Client: My target is a DUF2383 domain-containing protein from Flavobacteriaceae: MANNLIDELNKILTNTLNYQEALSSLAESVSHEPTKDKLVEFARVAEKESKTLMQVISENGGQIESTARQTDQEAISWMPRTSPDPSNMQSVLESLIEAERNKEGAYQKLLSHENISRKMKNALKNHRLEAEANLKHFQSALQAIEKKQD

My starting design is an 86-residue minibinder: SRKERIRRKRIARIKLLLQMTKYYNERAAAAAGRAKSALEQFLKSGDGKLRKKLTKQFKDGIRDAKNDNKLAAEAAEEAVETFLLL

Co-folded model of the target and the binder:
């Protein structure tokens, strides 16, 4: 029971750090400076969230587990396997929308776990809310681009 | 006691920071491995599109390894600082 919850936390930790890497890679490839700055900021948020996850795992008697071997996680990142074209803002936004949708779903599953404590819920619910807010933001930005193209 | 509780929290923090240091070092090694693989494939390739993709993979691997090494160093530094408060 507790082991399953710790396993889910470690999966989210791995995905969070892989997402940080994907965001950093995309940020370096994008030439539009405001977009680059936003991607760097999201990578910084992912790093901060990973540290919260590490603390939560430790506080609940778990071990931070390396899964880098198992995955090197190009196939399991919240970001799609196919890297977006950094010069195509619609493609970039679509990739971010998919990533934030996957992140929100992962946190919703975690936060619905029957053995999760109130303390753990409080520590992590803002991560899900952040994903939800980012998702809505990116969807609005994508709609604005698609409307202008019409 | 309050002093005892603070000391136990600091010991727990040091243990976590040591786990973080090990974890980041393992991720750095994996990233360096991806860069090495990209280099090896680049040296065997004559296809311009593949060489461009492998160049990005090499740069990404190096960037990721550098970031993980920095995070490992930060965790280790905090572990020392926390130890000195015991």
């Amino acid at each position: 029971m507790a082991n399953n919850l710790i396993d889910e936390l470690n999966k989210i930790l791995t995905n969070t750090l892989n997402y940080q890497e994907a965001l950093s890679s995309l940020a370096e490839s994008v030439s539009h400076e405001p977009t680059k700055d936003k991607l760097v900021e999201f990578a910084r948020v992912a790093e901060k969230e990973s540290k919260t996850l590490m603390q939560v795992i430790s506080e609940n008697g778990g071990q931070i587990e390396s899964t880098a071997r198992q995955t090197d996680q190009e196939a399991i990142s919240w970001m799609p396997r196919t890297s977006p074209d950094p010069s195509n803002m619609q493609s970039v936004l679509e990739s971010l929308i998919e990533a934030e949708r996957n992140k929100e779903g992962a946190y919703q599953k975690l936060l619905s776990h029957e053995n999760i404590s109130r303390k753990m819920k409080n520590a992590l619910k803002n991560h899900r809310l952040e994903a939800e807010a980012n998702l809505k933001h990116f969807q609005s930005a994508l709609q604005a681009i698609e409307k202008k193209q019409d | 006691s309050r002093k005892e509780r603070i000391r136990r929290k600091r010991i727990a923090r040091i243990k976590l920071l040591l786990q973080m240091t090990k974890y980041y070092n393992e991720r750095a090694a994996a990233a360096a491995g991806r860069a090495k693989s990209a280099l090896e494939q680049f040296l065997k390739s004559g296809d311009g599109k593949l060489r461009k993709k492998l160049t990005k993979q090499f740069k990404d691997g190096i960037r990721d390894a550098k970031n993980d090494n920095k995070l490992a160093a930060e965790a280790a530094e905090e572990a020392v600082e926390t130890f000195l408060l015991l």

How does it sit on the target?

Consultant: It uses two helices. Helix 1 lies across the target's L17, M54 and the loop around I64, and reaches N18 and E21. Helix 2 faces a more polar surface, including the target's E21, S25, E28 and E47. Every structure and change in binding here is a prediction, not a measurement.

Client: On helix 2, N67 only grazes the target's Q20 and E47. Is the binder improved by N67→H?

Consultant: It appears so in the predictions. H67 forms a hydrogen bond to the target's E47, probably because the ring reaches slightly farther than asparagine does. This mutant becomes the working design.

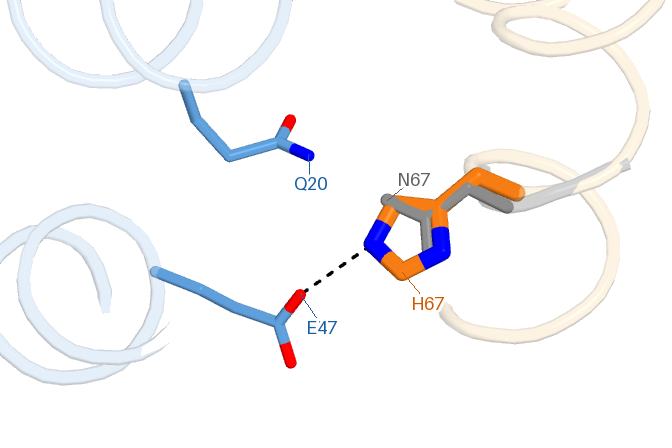
N67→H beside the target's Q20 and E47, with the old side chain gray, the new one orange and target residues blue. These views use one predicted model apiece and draw its polar contacts as dashes; the text counts only contacts that most of the models share.

Client: S1 sits in a loop, without lasting target contact. Does S1→G render the binder less effective?

Consultant: No, it is predicted to be about equally effective. Glycine doesn't engage the target either, and we keep S1.

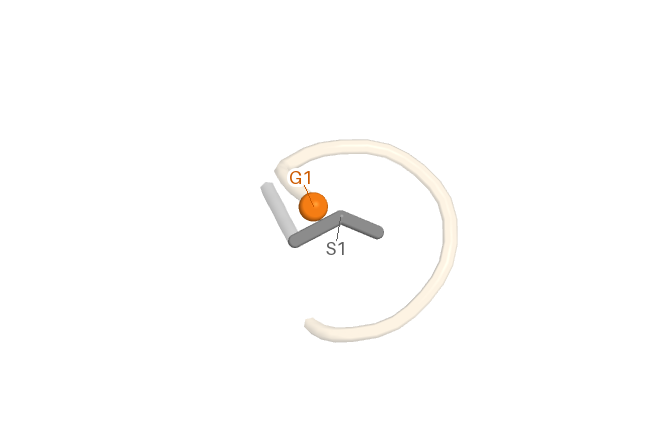
S1→G, with no target residue near enough to draw.

Client: R27, on helix 1, rests against the target's L17, hydrogen-bonds to N18 and forms a salt bridge with E21. What does R27→H do to the interaction?

Consultant: It greatly loosens the predicted interaction. H27 trades those partners for packing and a hydrogen bond with the target's R69, while the binder's K56 loses its bond to the target's S25 backbone. Histidine probably lacks the reach and dependable positive charge to replace arginine.

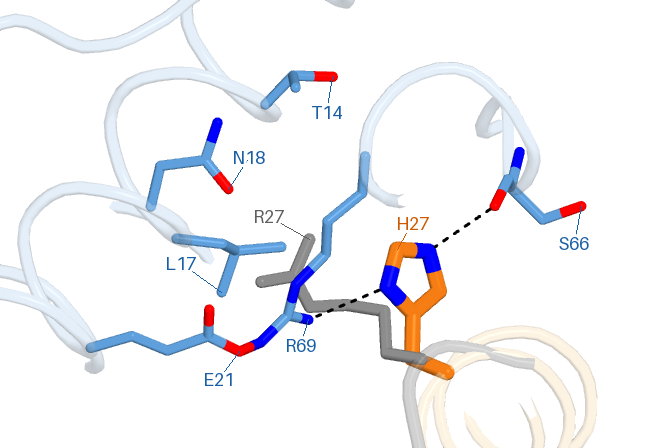
R27→H near the target's L17, N18, E21 and R69.

Client: R13, also on helix 1, hydrogen-bonds to the target's Q55. Would you expect R13→K to loosen the hold?

Consultant: No, the expected hold is essentially unchanged. K13 has no stable contact, while the binder's R27 and R34 gain contacts with the target's A68 and R69, respectively. The lost bond may matter little, or be offset. R13 stays.

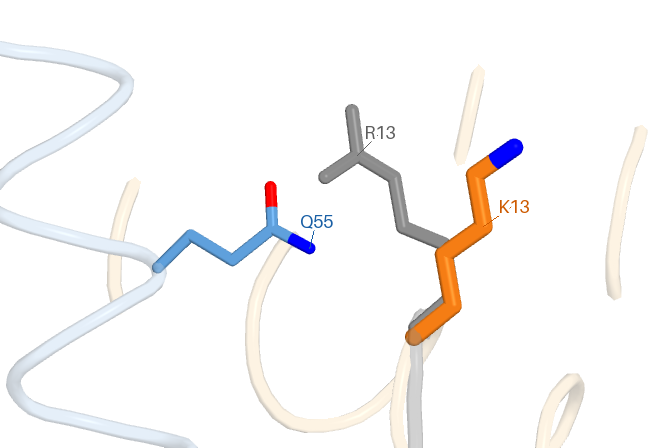
R13→K beside the target's Q55.

Client: L71, on helix 2, leans against the target's E47. Does binding get worse or better with L71→Y?

Consultant: Worse, the predictions suggest. Y71 still touches the target's E47 and adds a hydrogen bond to Q20, but the binder's H67 loses its bond to E47. The bulky ring may disturb that neighbour.

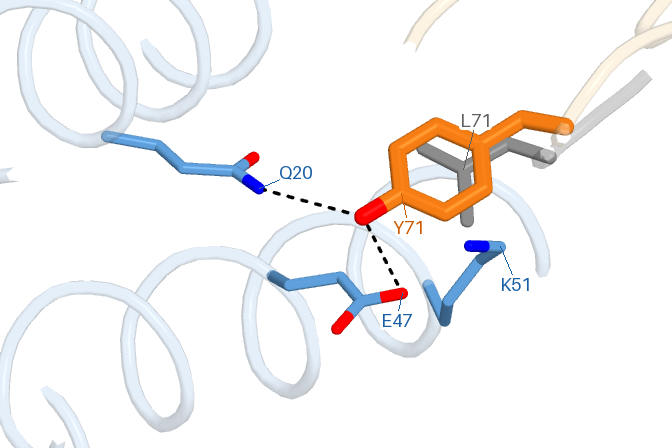
L71→Y among the target's Q20, E47 and K51.

Client: D60, on helix 2, hydrogen-bonds to the target's S25 and lies near E28, another negative charge. Can I order D60→R without worrying about losing binding?

Consultant: No, predicted binding drops. R60 keeps the bond to S25, but the binder's K56 loses its hydrogen bonds to the target's S25 and S29. Aspartate may hold that lysine in place from a helical turn away, whereas arginine would repel it.

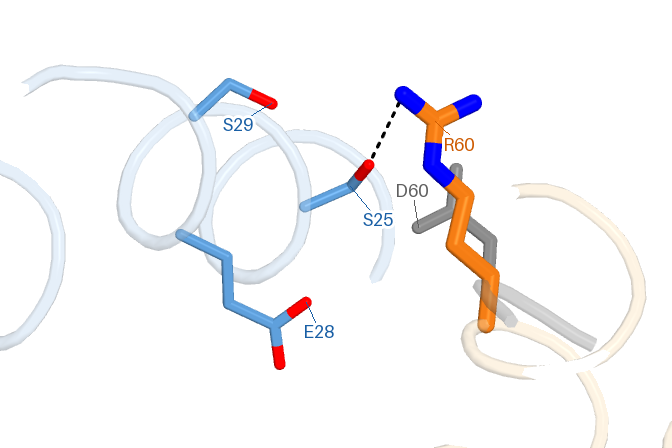
D60→R near the target's S25, E28 and S29.

Client: Back to R27 and its contacts with the target's L17, N18 and E21. Is the binder improved by R27→M?

Consultant: It appears not; computed binding worsens sharply. M27 merely rests against the target's R69. Methionine is long but neutral, and cannot supply the salt bridge or donate a side-chain hydrogen bond, which likely explains the loss.

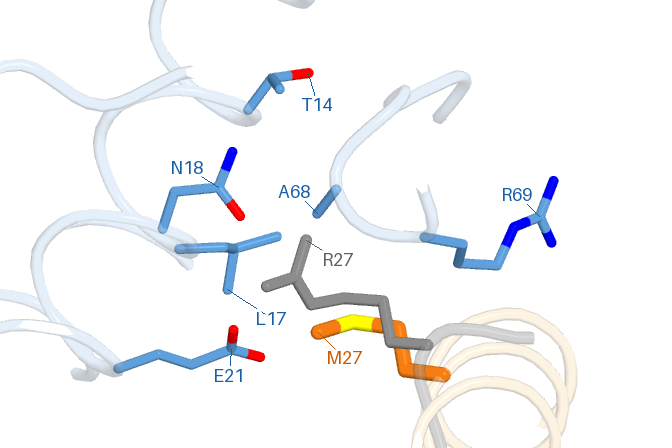
R27→M near the target's L17, N18, E21 and R69.

Client: D64, on helix 2, touches the target's E21, and both are negative. Does D64→T make the binder less effective?

Consultant: Yes, less effective in the predictions. T64 still touches E21, without the repulsion, and the binder's E26 gains a hydrogen bond to the target's S66. These contacts don't explain the decline.

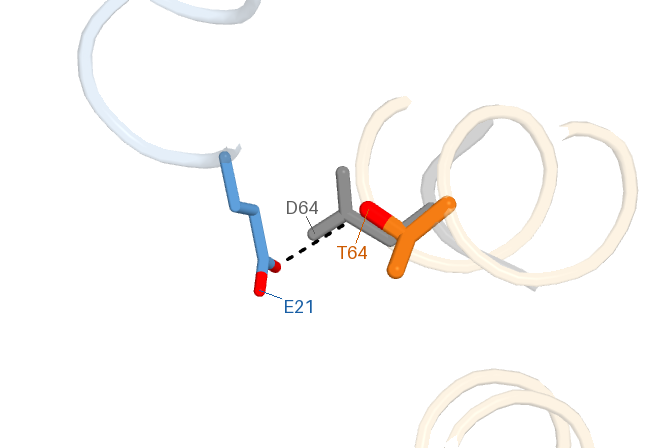
D64→T beside the target's E21.

Client: Say what R27→K does, given that the arginine meets the target's L17, N18 and E21.

Consultant: It loosens the modelled interaction a great deal. K27 keeps the L17 contact and the E21 salt bridge, but loses the hydrogen bond to N18. Charge alone seems insufficient. Arginine's flat, branched tip probably engages N18 and E21 together, as none of these replacements does.

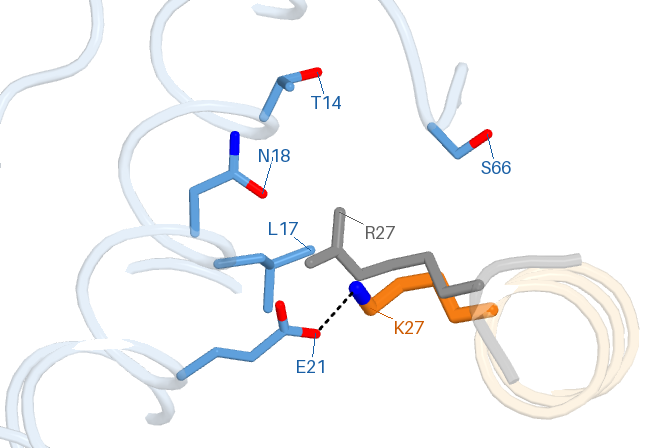
R27→K near the target's L17, N18 and E21.

Client: In the working design, Y23 on helix 1 nestles against the target's L13, L17, M54, I64 and E65. Would you expect Y23→L to loosen the hold?

Consultant: No, it tightens the predicted hold. L23 touches only the target's S66, but the binder's R27 gains a hydrogen bond to S66 and contact with A68, and its R34 bonds to the target's R69 backbone. A smaller side chain may let helix 1 settle against that loop. The working design now carries N67→H + Y23→L.

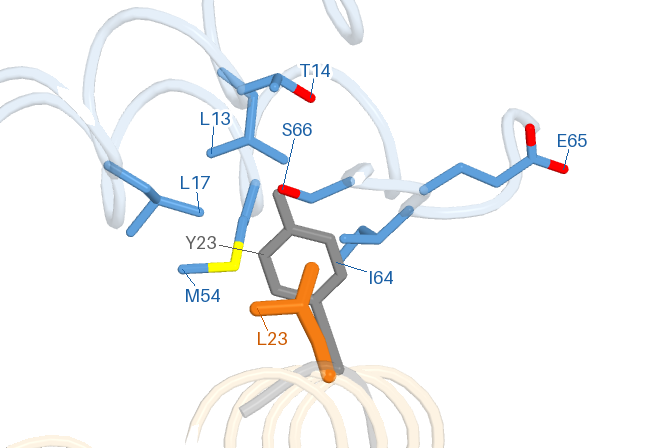
Y23→L among the target's L13, L17, M54, I64 and S66.

Client: With L23 touching just the target's S66, is binding worse or better with L23→F?

Consultant: Most likely worse, by prediction. F23 recovers the tyrosine's broad contacts, including the target's L13, L17 and M54, yet the binder's R27 lets go of S66 and A68. Both aromatic rings may keep that arginine from the target's loop, so more packing need not mean a better fit.

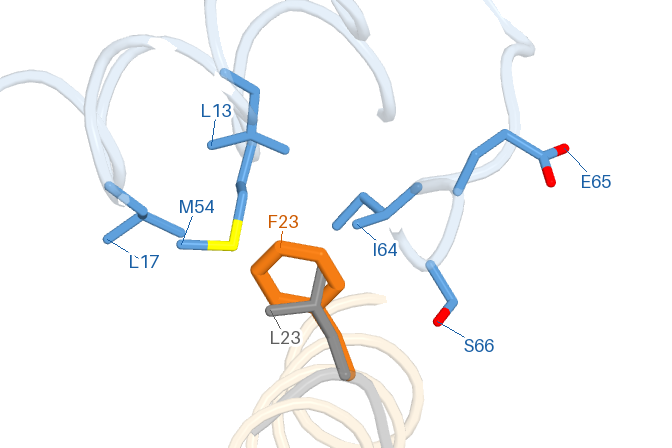
L23→F among the target's L13, L17, M54, I64 and S66.

Client: E77, on helix 2, has no regular partner on the target. Can I order E77→K without losing binding?

Consultant: Yes, binding is expected to hold steady. K77 finds no partner either, which probably explains why reversing the charge matters little. We keep E77.

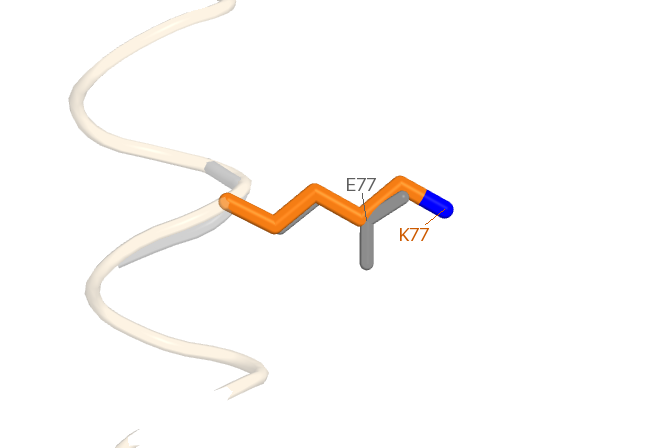
E77→K, with no target residue near enough to draw.

Client: On helix 2, D68 sits near the like charge of the target's E21, and L71 touches the target's E47. Is the binder improved by D68→Y + L71→R?

Consultant: It appears so; predicted binding improves. Y68 lies against the target's E21 and hydrogen-bonds to it. R71 forms a salt bridge with the target's E47, despite the positive K51 nearby. The binder's H67 also gains a hydrogen bond to the target's Q20. Both mutations plausibly suit this acidic surface, but neither is tried alone, so the credit can't be divided. Both enter the working design.

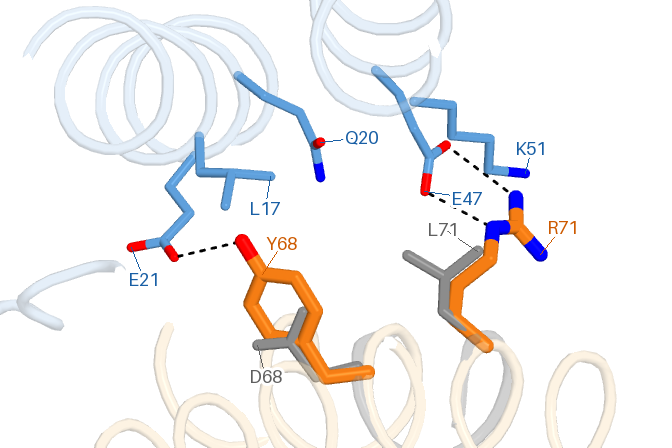
D68→Y + L71→R near the target's Q20, E21, E47 and K51.

Client: L16, on helix 1, lies against the target's M54, Q55 and S58. Does L16→E render the binder less effective?

Consultant: Yes, it is predicted to be far less effective. This mutant can't be placed reliably on the target, so its contacts are unknown. Burying a charge where leucine covers the target's M54 is probably costly.

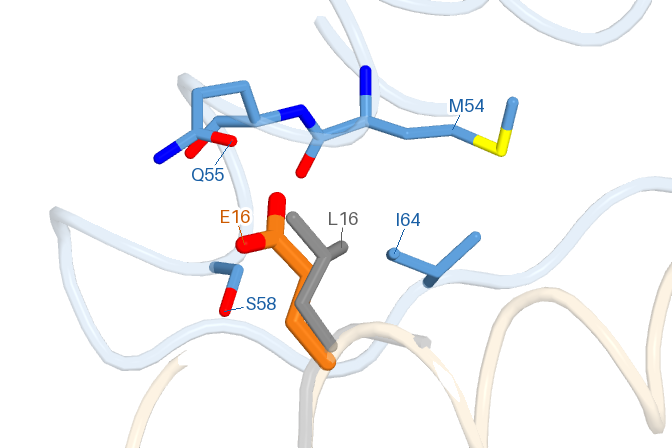
L16→E laid onto the earlier design's pose, near the target's M54, Q55, S58 and I64.

Client: R63, on helix 2, runs along the target's S24 and S25 and forms a salt bridge with E28. What does R63→N do?

Consultant: Nothing notable; the modelled interaction holds. N63 makes no lasting contact, but the binder's D60 is no longer near the target's E28. Reduced repulsion may offset the lost bridge, or the bridge may contribute little. R63 stays.

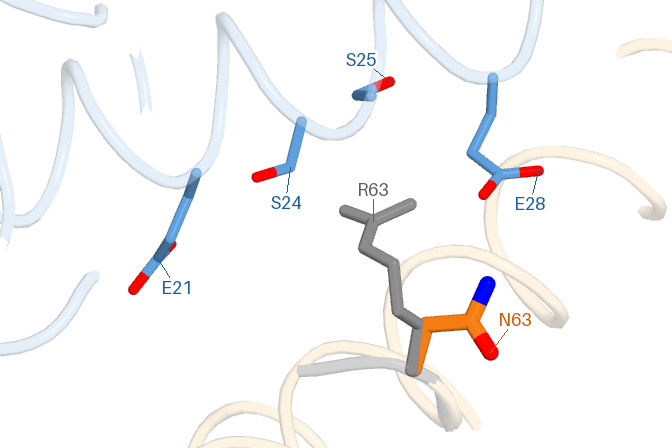
R63→N near the target's S24, S25 and E28.

Client: A30, on helix 1, just brushes the target's A68, R69 and Q70. Would you expect A30→D to loosen the hold?

Consultant: No, the computed hold is about the same. D30 forms no stable contact, even with the target's positive R69. The binder's R27 loses its contact with A68, and its R34 the bond to R69's backbone, so those particular loop contacts may be dispensable. We keep A30.

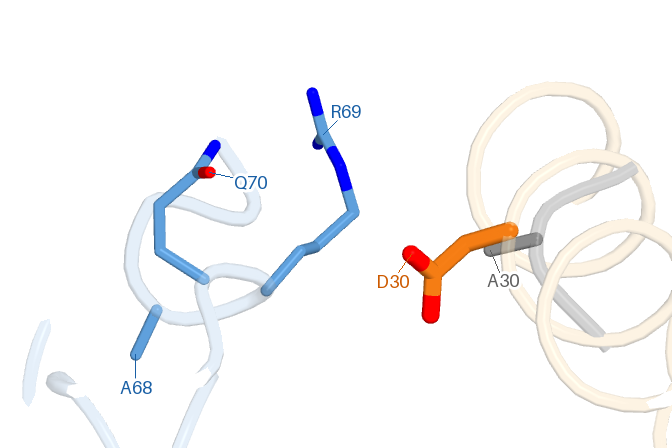
A30→D near the target's A68, R69 and Q70.

Client: Which design comes out best overall?

Consultant: The one carrying Y23→L + N67→H + D68→Y + L71→R. It is predicted to bind far better than the start, with a confidently modelled interface: SRKERIRRKRIARIKLLLQMTKLYNERAAAAAGRAKSALEQFLKSGDGKLRKKLTKQFKDGIRDAKHYNKRAAEAAEEAVETFLLL

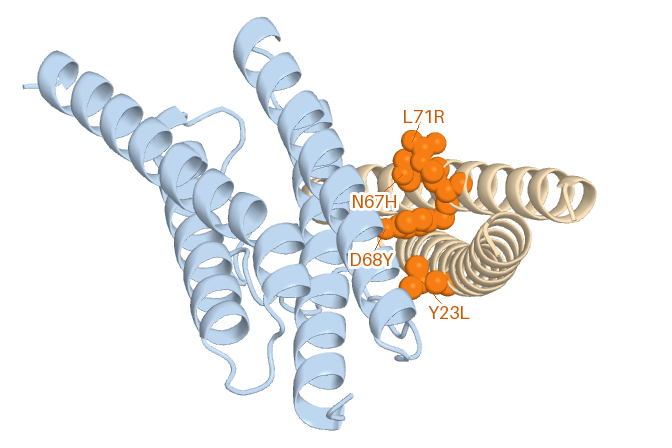
The final complex, with the target pale blue, the binder pale orange and side chains that differ from the start as orange spheres.

Client: So what does this target want from a binder?

Consultant: On helix 1, the predictions favor arginine at 27, spanning the target's L17, N18 and E21, and hydrophobic leucine at 16, against the target's M54. At 23, they prefer leucine to an aromatic ring.

On helix 2, they favor hydrogen-bond donors and positive charge facing the target's E21 and E47: histidine at 67, plus tyrosine at 68 and arginine at 71 as a pair. They also favor keeping aspartate at 60 and 64, although both lie near target acids. Binder positions 1, 13, 30, 63 and 77 tolerate the mutations tried.

They argue against replacing the binder's R27, even with lysine, putting an acid at 16, placing tyrosine alone at 71, or assuming that removing a like-charge pair always helps.